# Side-chain swaps in a nanobody against an Acinetobacter DUF2513 domain-containing protein

Target sequence: MSDYNNNPAGAKQYVLDQIAQIENYEGPHFAIIDLIQDQVYGAIKAYSALGLFDYFEVDELAAKLSKAHWSATSNIINNNFN

Starting nanobody: ELQLVESGGGLVQAGGSLTVSCAASGFLLFGYWMHWSRQAPGKERELVATISRTGASSYADTVKGRFTISRDNAKNTLYLQMNSLKPEDTAMYYCARPDDENPGSYYWGQGTQVTVSG

Structure prediction before any mutation:
């Protein structure tokens, strides 16, 4: 069913793939990237609680997620208001 | 009727502080990601700060460490606390929320002018 392995590498790949959806988003809807961001942040926290991510990985992935969301939000503003 | 009304702008000297507010009516702030953007004369509108539904915040590099976005759910009001202001922070400041019912539309306020001299 799932293509992601139940191990740290599989958990990381899942998170990175979801971040890429935000990074590649070209539509006009803040709500879509907000939803993906909130779901991925929840997954990072859940994987951390299960011991699949250490402190450094949580920090790195959360920072990458935040940067992706910021960039996508800025792109929506630029493409639809400027 | 959904409304966002910004206030609290004004003239302040460089190095000073100012807080702008965004009062929301017709919806509850706590259910939404909220944004502050700004537009200086002759420039494009740019994102300044975001706040998630759970209160996590992000900032433009040009304002990190100086600005703080927050909200008060009891007052249904969004805030932007601006410290160590610089002349380049001079702009009209707008709060915004996505329109979930009409994709591609946004609710913006009328803006509040912040002018930093010196």

The site on this DUF2513 protein is mostly helical. It combines a polar, acidic patch (D34, Q37, D38) with aromatic and aliphatic side chains (F30, W70, I77, F81), while H29 and N82 lie in loops. The nanobody meets it with all three binding loops (CDR1 to CDR3) and part of its framework.

Numbering is sequential along each chain and follows no antibody scheme. All structures and binding outcomes here are computed, not measured. Each design is made from, and compared with, the best so far, called the working design.

## 1. W33→D/T50→V

The W33→D/T50→V design is predicted to bind far worse. In CDR1, W33 lies against target D34, Q37, D38 and H69 and hydrogen-bonds to D38, while T50 in CDR2 touches target W70. The variant cannot be placed reliably. Aspartate may be repelled by the acidic patch, but neither swap is tested alone.

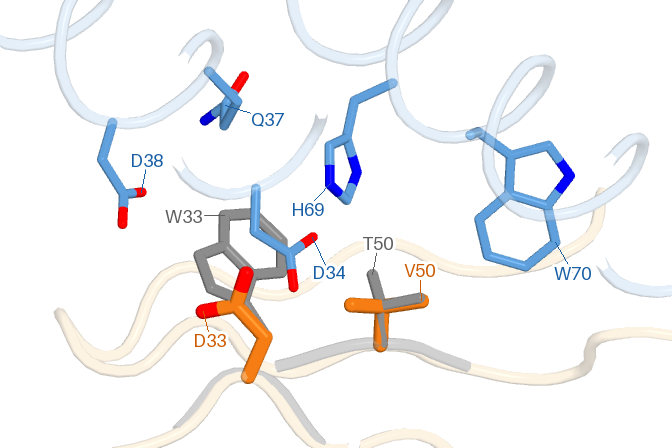
W33→D/T50→V laid onto the earlier pose, with old side chains gray, new ones orange, and target D34, Q37, D38, H69 and W70 blue. In every panel, a dashed line is a polar contact in that particular model; the discussion ignores those that don't recur across predictions.

## 2. W33→T/P98→L

With W33→T/P98→L, predicted affinity decreases sharply, and no dependable pose emerges. Threonine is too small to cover the surface that W33 does, and leucine replaces a rigid CDR3 proline resting on target F30. Either change could be responsible.

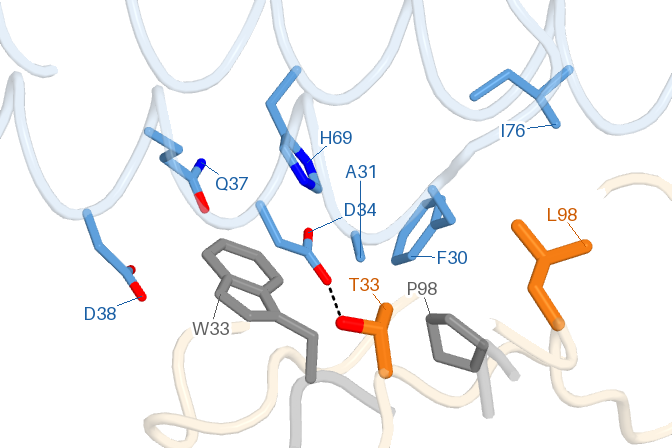
W33→T/P98→L with target F30, D34, Q37, D38 and H69.

## 3. W33→Y

W33→Y alone has a strongly negative predicted effect, leaving the binding geometry uncertain. Tyrosine is also aromatic and can donate a hydrogen bond, so the patch seems to need something more specific: tryptophan's broader ring, or the placement of its NH toward target D38.

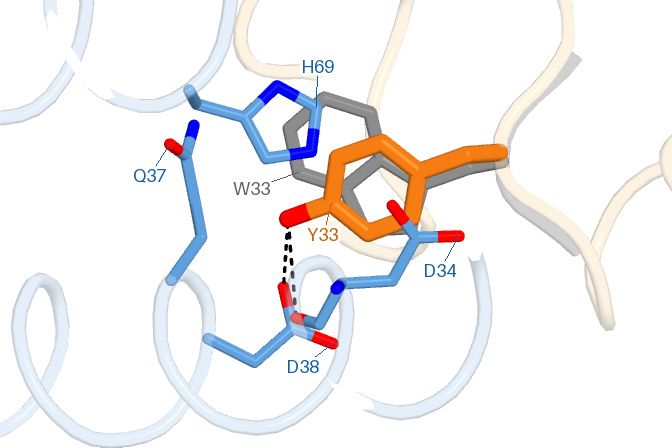
W33→Y with target D34, Q37, D38 and H69.

## 4. Y106→F

Y106→F, in CDR3, is predicted to bind much worse. Y106 contacts target F30, I76 and F81 and hydrogen-bonds to the backbone of P28. Phenylalanine lacks only the hydroxyl, which suggests that this group matters here, although there is no trustworthy pose to confirm why.

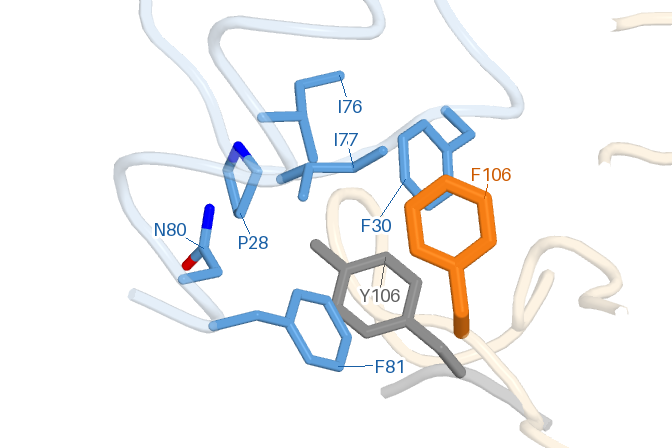
Y106→F laid onto the earlier pose, with target P28, F30, I76 and F81.

## 5. R53→Y

Predicted affinity decreases steeply with R53→Y in CDR2. R53 forms a salt bridge with target D38, which neutral tyrosine cannot do. The variant's placement is unresolved, but losing a positive charge beside the acidic patch is a plausible cause.

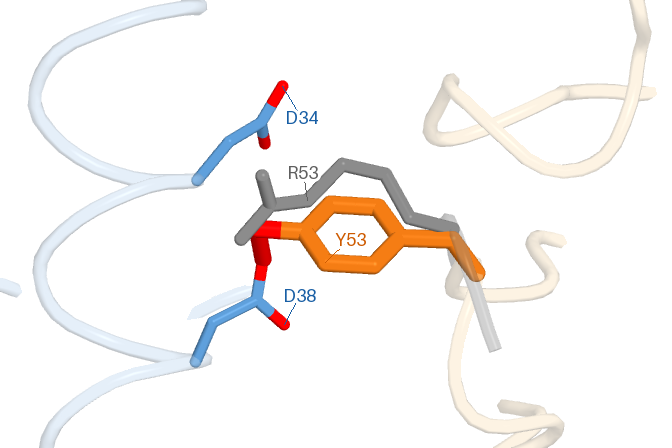
R53→Y with target D34 and D38.

## 6. H35→Y/Y106→I

H35→Y/Y106→I leaves predicted binding about the same and is not kept. In CDR1, Y35 retains the histidine's contact with target F30, reaches T73 and hydrogen-bonds to D34. I106 holds only target F30, giving up P28, I76 and F81, while framework R45 picks up F81. Gains at position 35 may offset losses at 106; either way, the bond to P28 is not always required.

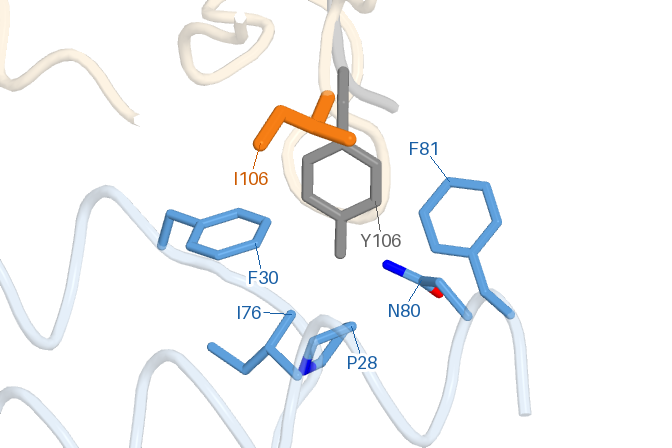
Y106→I with target P28, F30, I76 and F81.

## 7. W33→Y/H35→Q

For W33→Y/H35→Q, the predicted effect is strongly negative, with no credible pose. The swaps remove the tryptophan on the acidic patch and the histidine against target F30. W33→Y is already damaging alone, and glutamine does not rescue it.

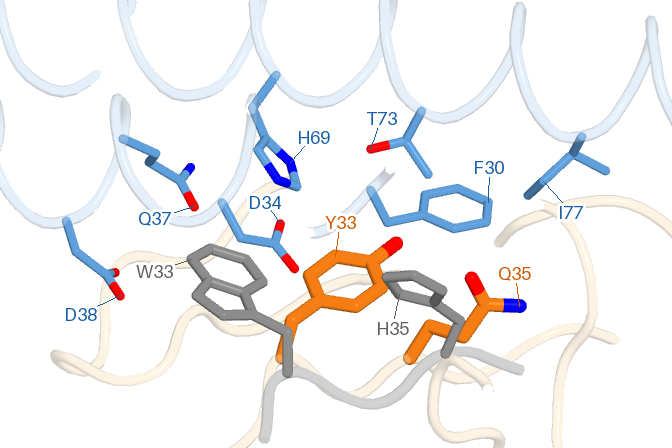
W33→Y/H35→Q with target F30, D34, Q37, D38 and H69.

## 8. T50→F

The T50→F design is predicted to bind far worse. The small threonine already touches target W70, so a phenyl ring may not fit. The complex is too uncertain to show such crowding directly.

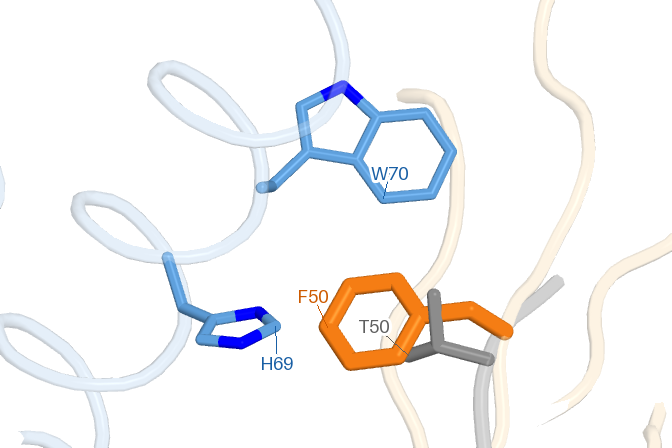
T50→F with target H69 and W70.

## 9. W33→L/Y59→L

W33→L/Y59→L decreases predicted affinity and yields no reliable pose. Leucine cannot reproduce the W33 hydrogen bond to target D38, whereas Y59 in CDR2 only grazes target W70. Position 33 is thus the likelier cause, though the swaps are not separated.

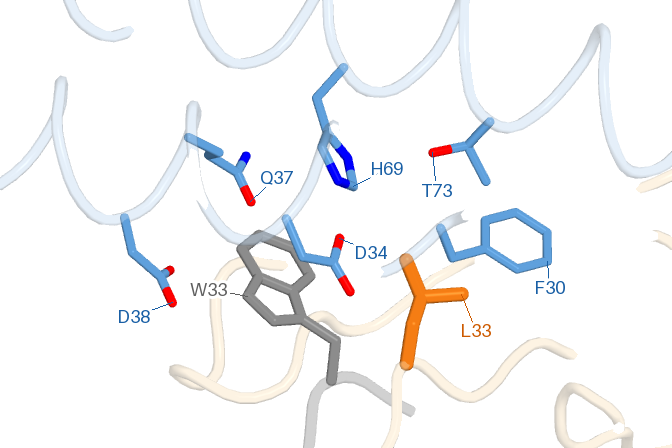
W33→L with target D34, Q37, D38 and H69.

## 10. Y106→S

Y106→S brings a large decrease in predicted affinity. Serine keeps a hydroxyl but is probably too short to reach target P28 or cover F30, I76 and F81. Its actual contacts cannot be assigned with confidence.

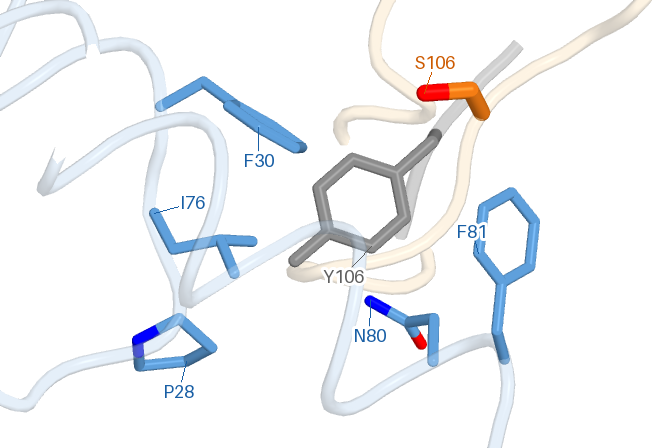
Y106→S with target P28, F30, I76 and F81.

## 11. S58→Y

With S58→Y in CDR2, the nanobody is predicted to bind better. S58 hydrogen-bonds to target S66 and touches W70; Y58 gives up that bond and lies against both residues. A broad ring beside the target's tryptophan plausibly buries more surface. This variant becomes the working design.

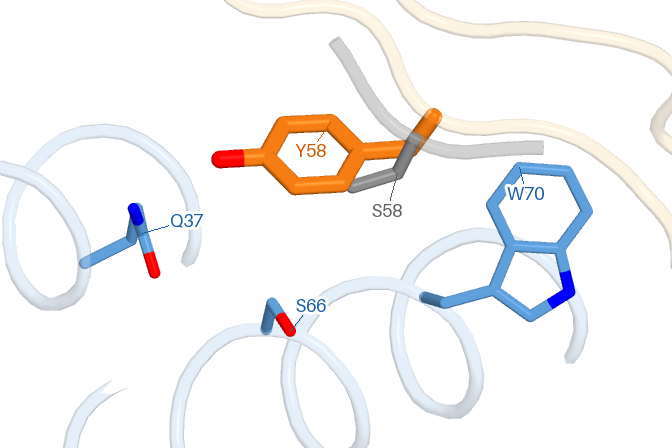
S58→Y with target Q37, S66 and W70.

## 12. N102→D/P103→G

The predicted effect of N102→D/P103→G in CDR3 is positive, and both swaps are carried forward with Y58. Position 102 has no lasting target contact before or after, and G103 only brushes target H29, where the proline was packed. These contacts do not explain the gain. The loop may settle differently, but neither swap can be credited alone.

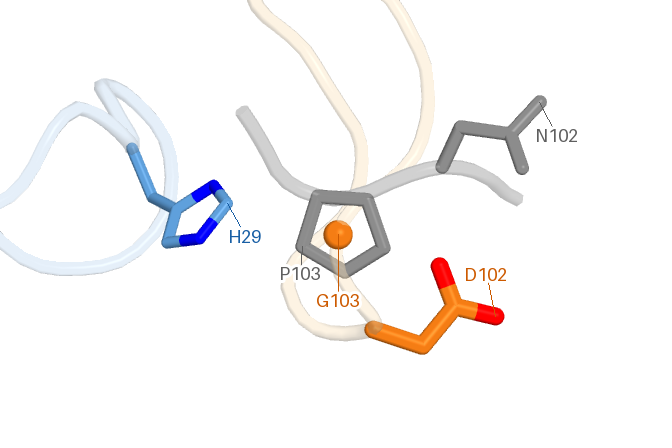
N102→D/P103→G with target H29.

## 13. G104→Y

Predicted affinity is essentially unchanged by G104→Y, which is not adopted. This CDR3 glycine bonds to target H29 through its backbone in the starting nanobody, but has no stable contact in the working design. Tyrosine skims H29 and nanobody R45 gains target F81, without evident benefit.

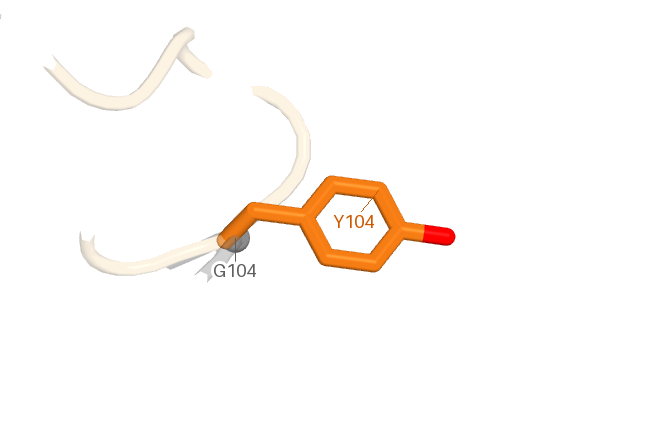
G104→Y, with no target residue near enough to draw.

## 14. L29→A

L29→A is predicted to bind about equally well, so the working design stands. Neither side chain at this CDR1 position engages the target consistently, which fits the neutral result.

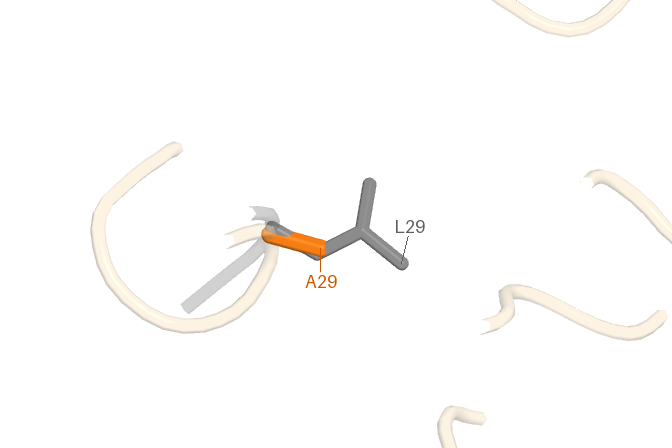
L29→A, with no target residue within drawing range.

## 15. A56→D

A56→D in CDR2 has a neutral predicted effect and is left out. Alanine makes no persistent contact and aspartate only just reaches target Y41, so the new charge probably stays in solvent.

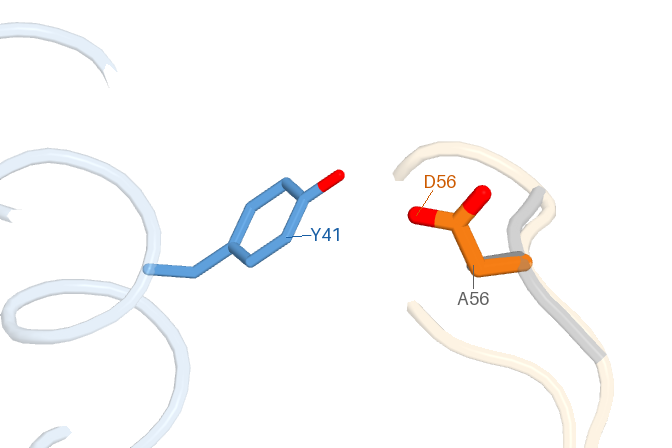
A56→D with target Y41.

## 16. D99→F

D99→F in CDR3 makes little difference to predicted binding and is not retained. In the working design, D99 rests against target H29 and hydrogen-bonds to both H29 and the F30 backbone. F99 merely grazes target A31, and nanobody Y106 loses F30. The contacts do not explain why these losses are tolerated.

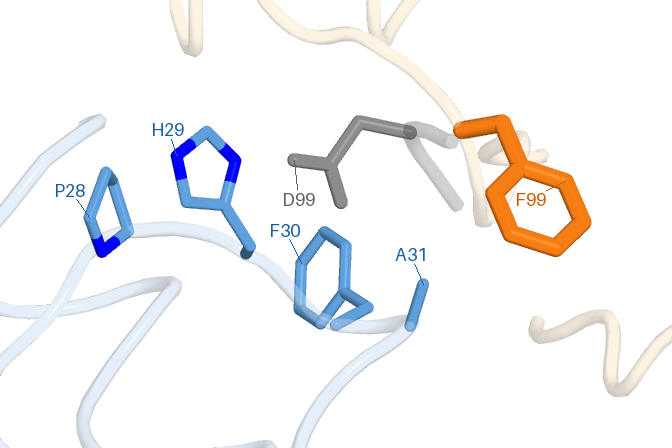
D99→F with target P28, H29, F30 and A31.

## 17. Y58→F/D100→S

Predicted affinity holds level with Y58→F/D100→S, and neither swap is kept. F58 covers target S66 and W70 as tyrosine does, and CDR3 position 100 stays in marginal contact with target A31. This suggests that the ring at 58 matters more than its hydroxyl.

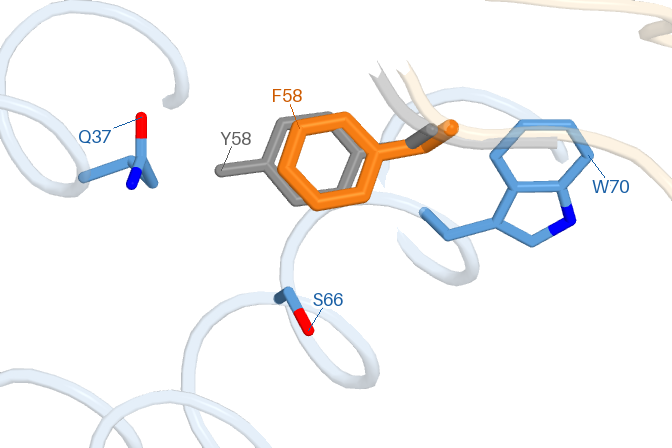
Y58→F with target Q37, S66 and W70.

## 18. D99→S

The D99→S design is predicted to bind worse, so aspartate stays. Serine loses the hydrogen bonds to target H29 and F30 and only brushes A31, although nanobody R45 gains target F81. Phenylalanine loses the same bonds without penalty, so they cannot be the whole explanation; its bulk may compensate in a way serine cannot.

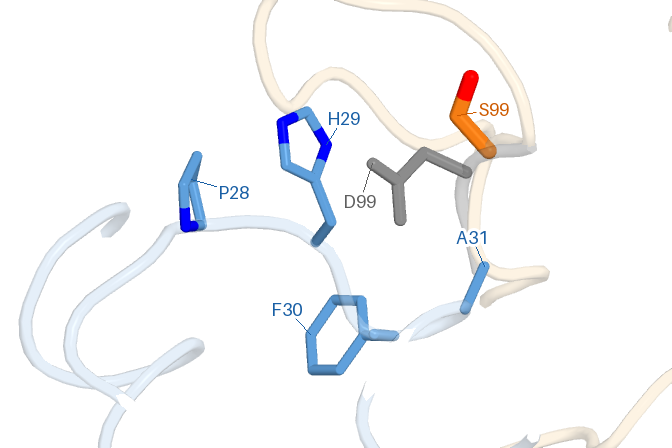
D99→S with target P28, H29, F30 and A31.

## The final design and what the target favors

The best design overall is design 12, carrying S58→Y/N102→D/P103→G. It is predicted to bind far better than the starting nanobody, with moderate confidence in the modelled interface.

Final sequence: ELQLVESGGGLVQAGGSLTVSCAASGFLLFGYWMHWSRQAPGKERELVATISRTGASYYADTVKGRFTISRDNAKNTLYLQMNSLKPEDTAMYYCARPDDEDGGSYYWGQGTQVTVSG

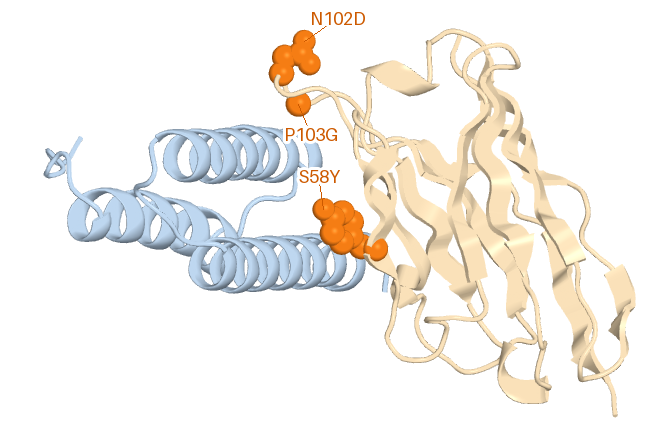
The final complex, with the target pale blue, the nanobody pale orange and the side chains that differ from the start as orange spheres.

At the target's acidic patch, the predictions favor a binder with tryptophan at 33 and positively charged arginine at 53, both engaging target D38. Around target W70, they favor a small residue at 50 and an aromatic ring at 58, either tyrosine or apparently phenylalanine.

In CDR3, they favor tyrosine at 106 against target F30 and F81, even though its bond to P28 is absent from the final model; isoleucine is tolerated there in combination with Y35. D102 and G103 are favored as a pair, and aspartate or phenylalanine is preferred to serine at 99. Framework E44, R45, L47, A60 and W108 cover target W70, T73, I77, F81 and N82, but their preferences are untested.

The predictions argue against replacing W33 or R53, placing a bulky ring at 50, or trimming Y106 on its own. The swaps tried at the binder's peripheral positions 29, 56 and 104 offer no predicted gain.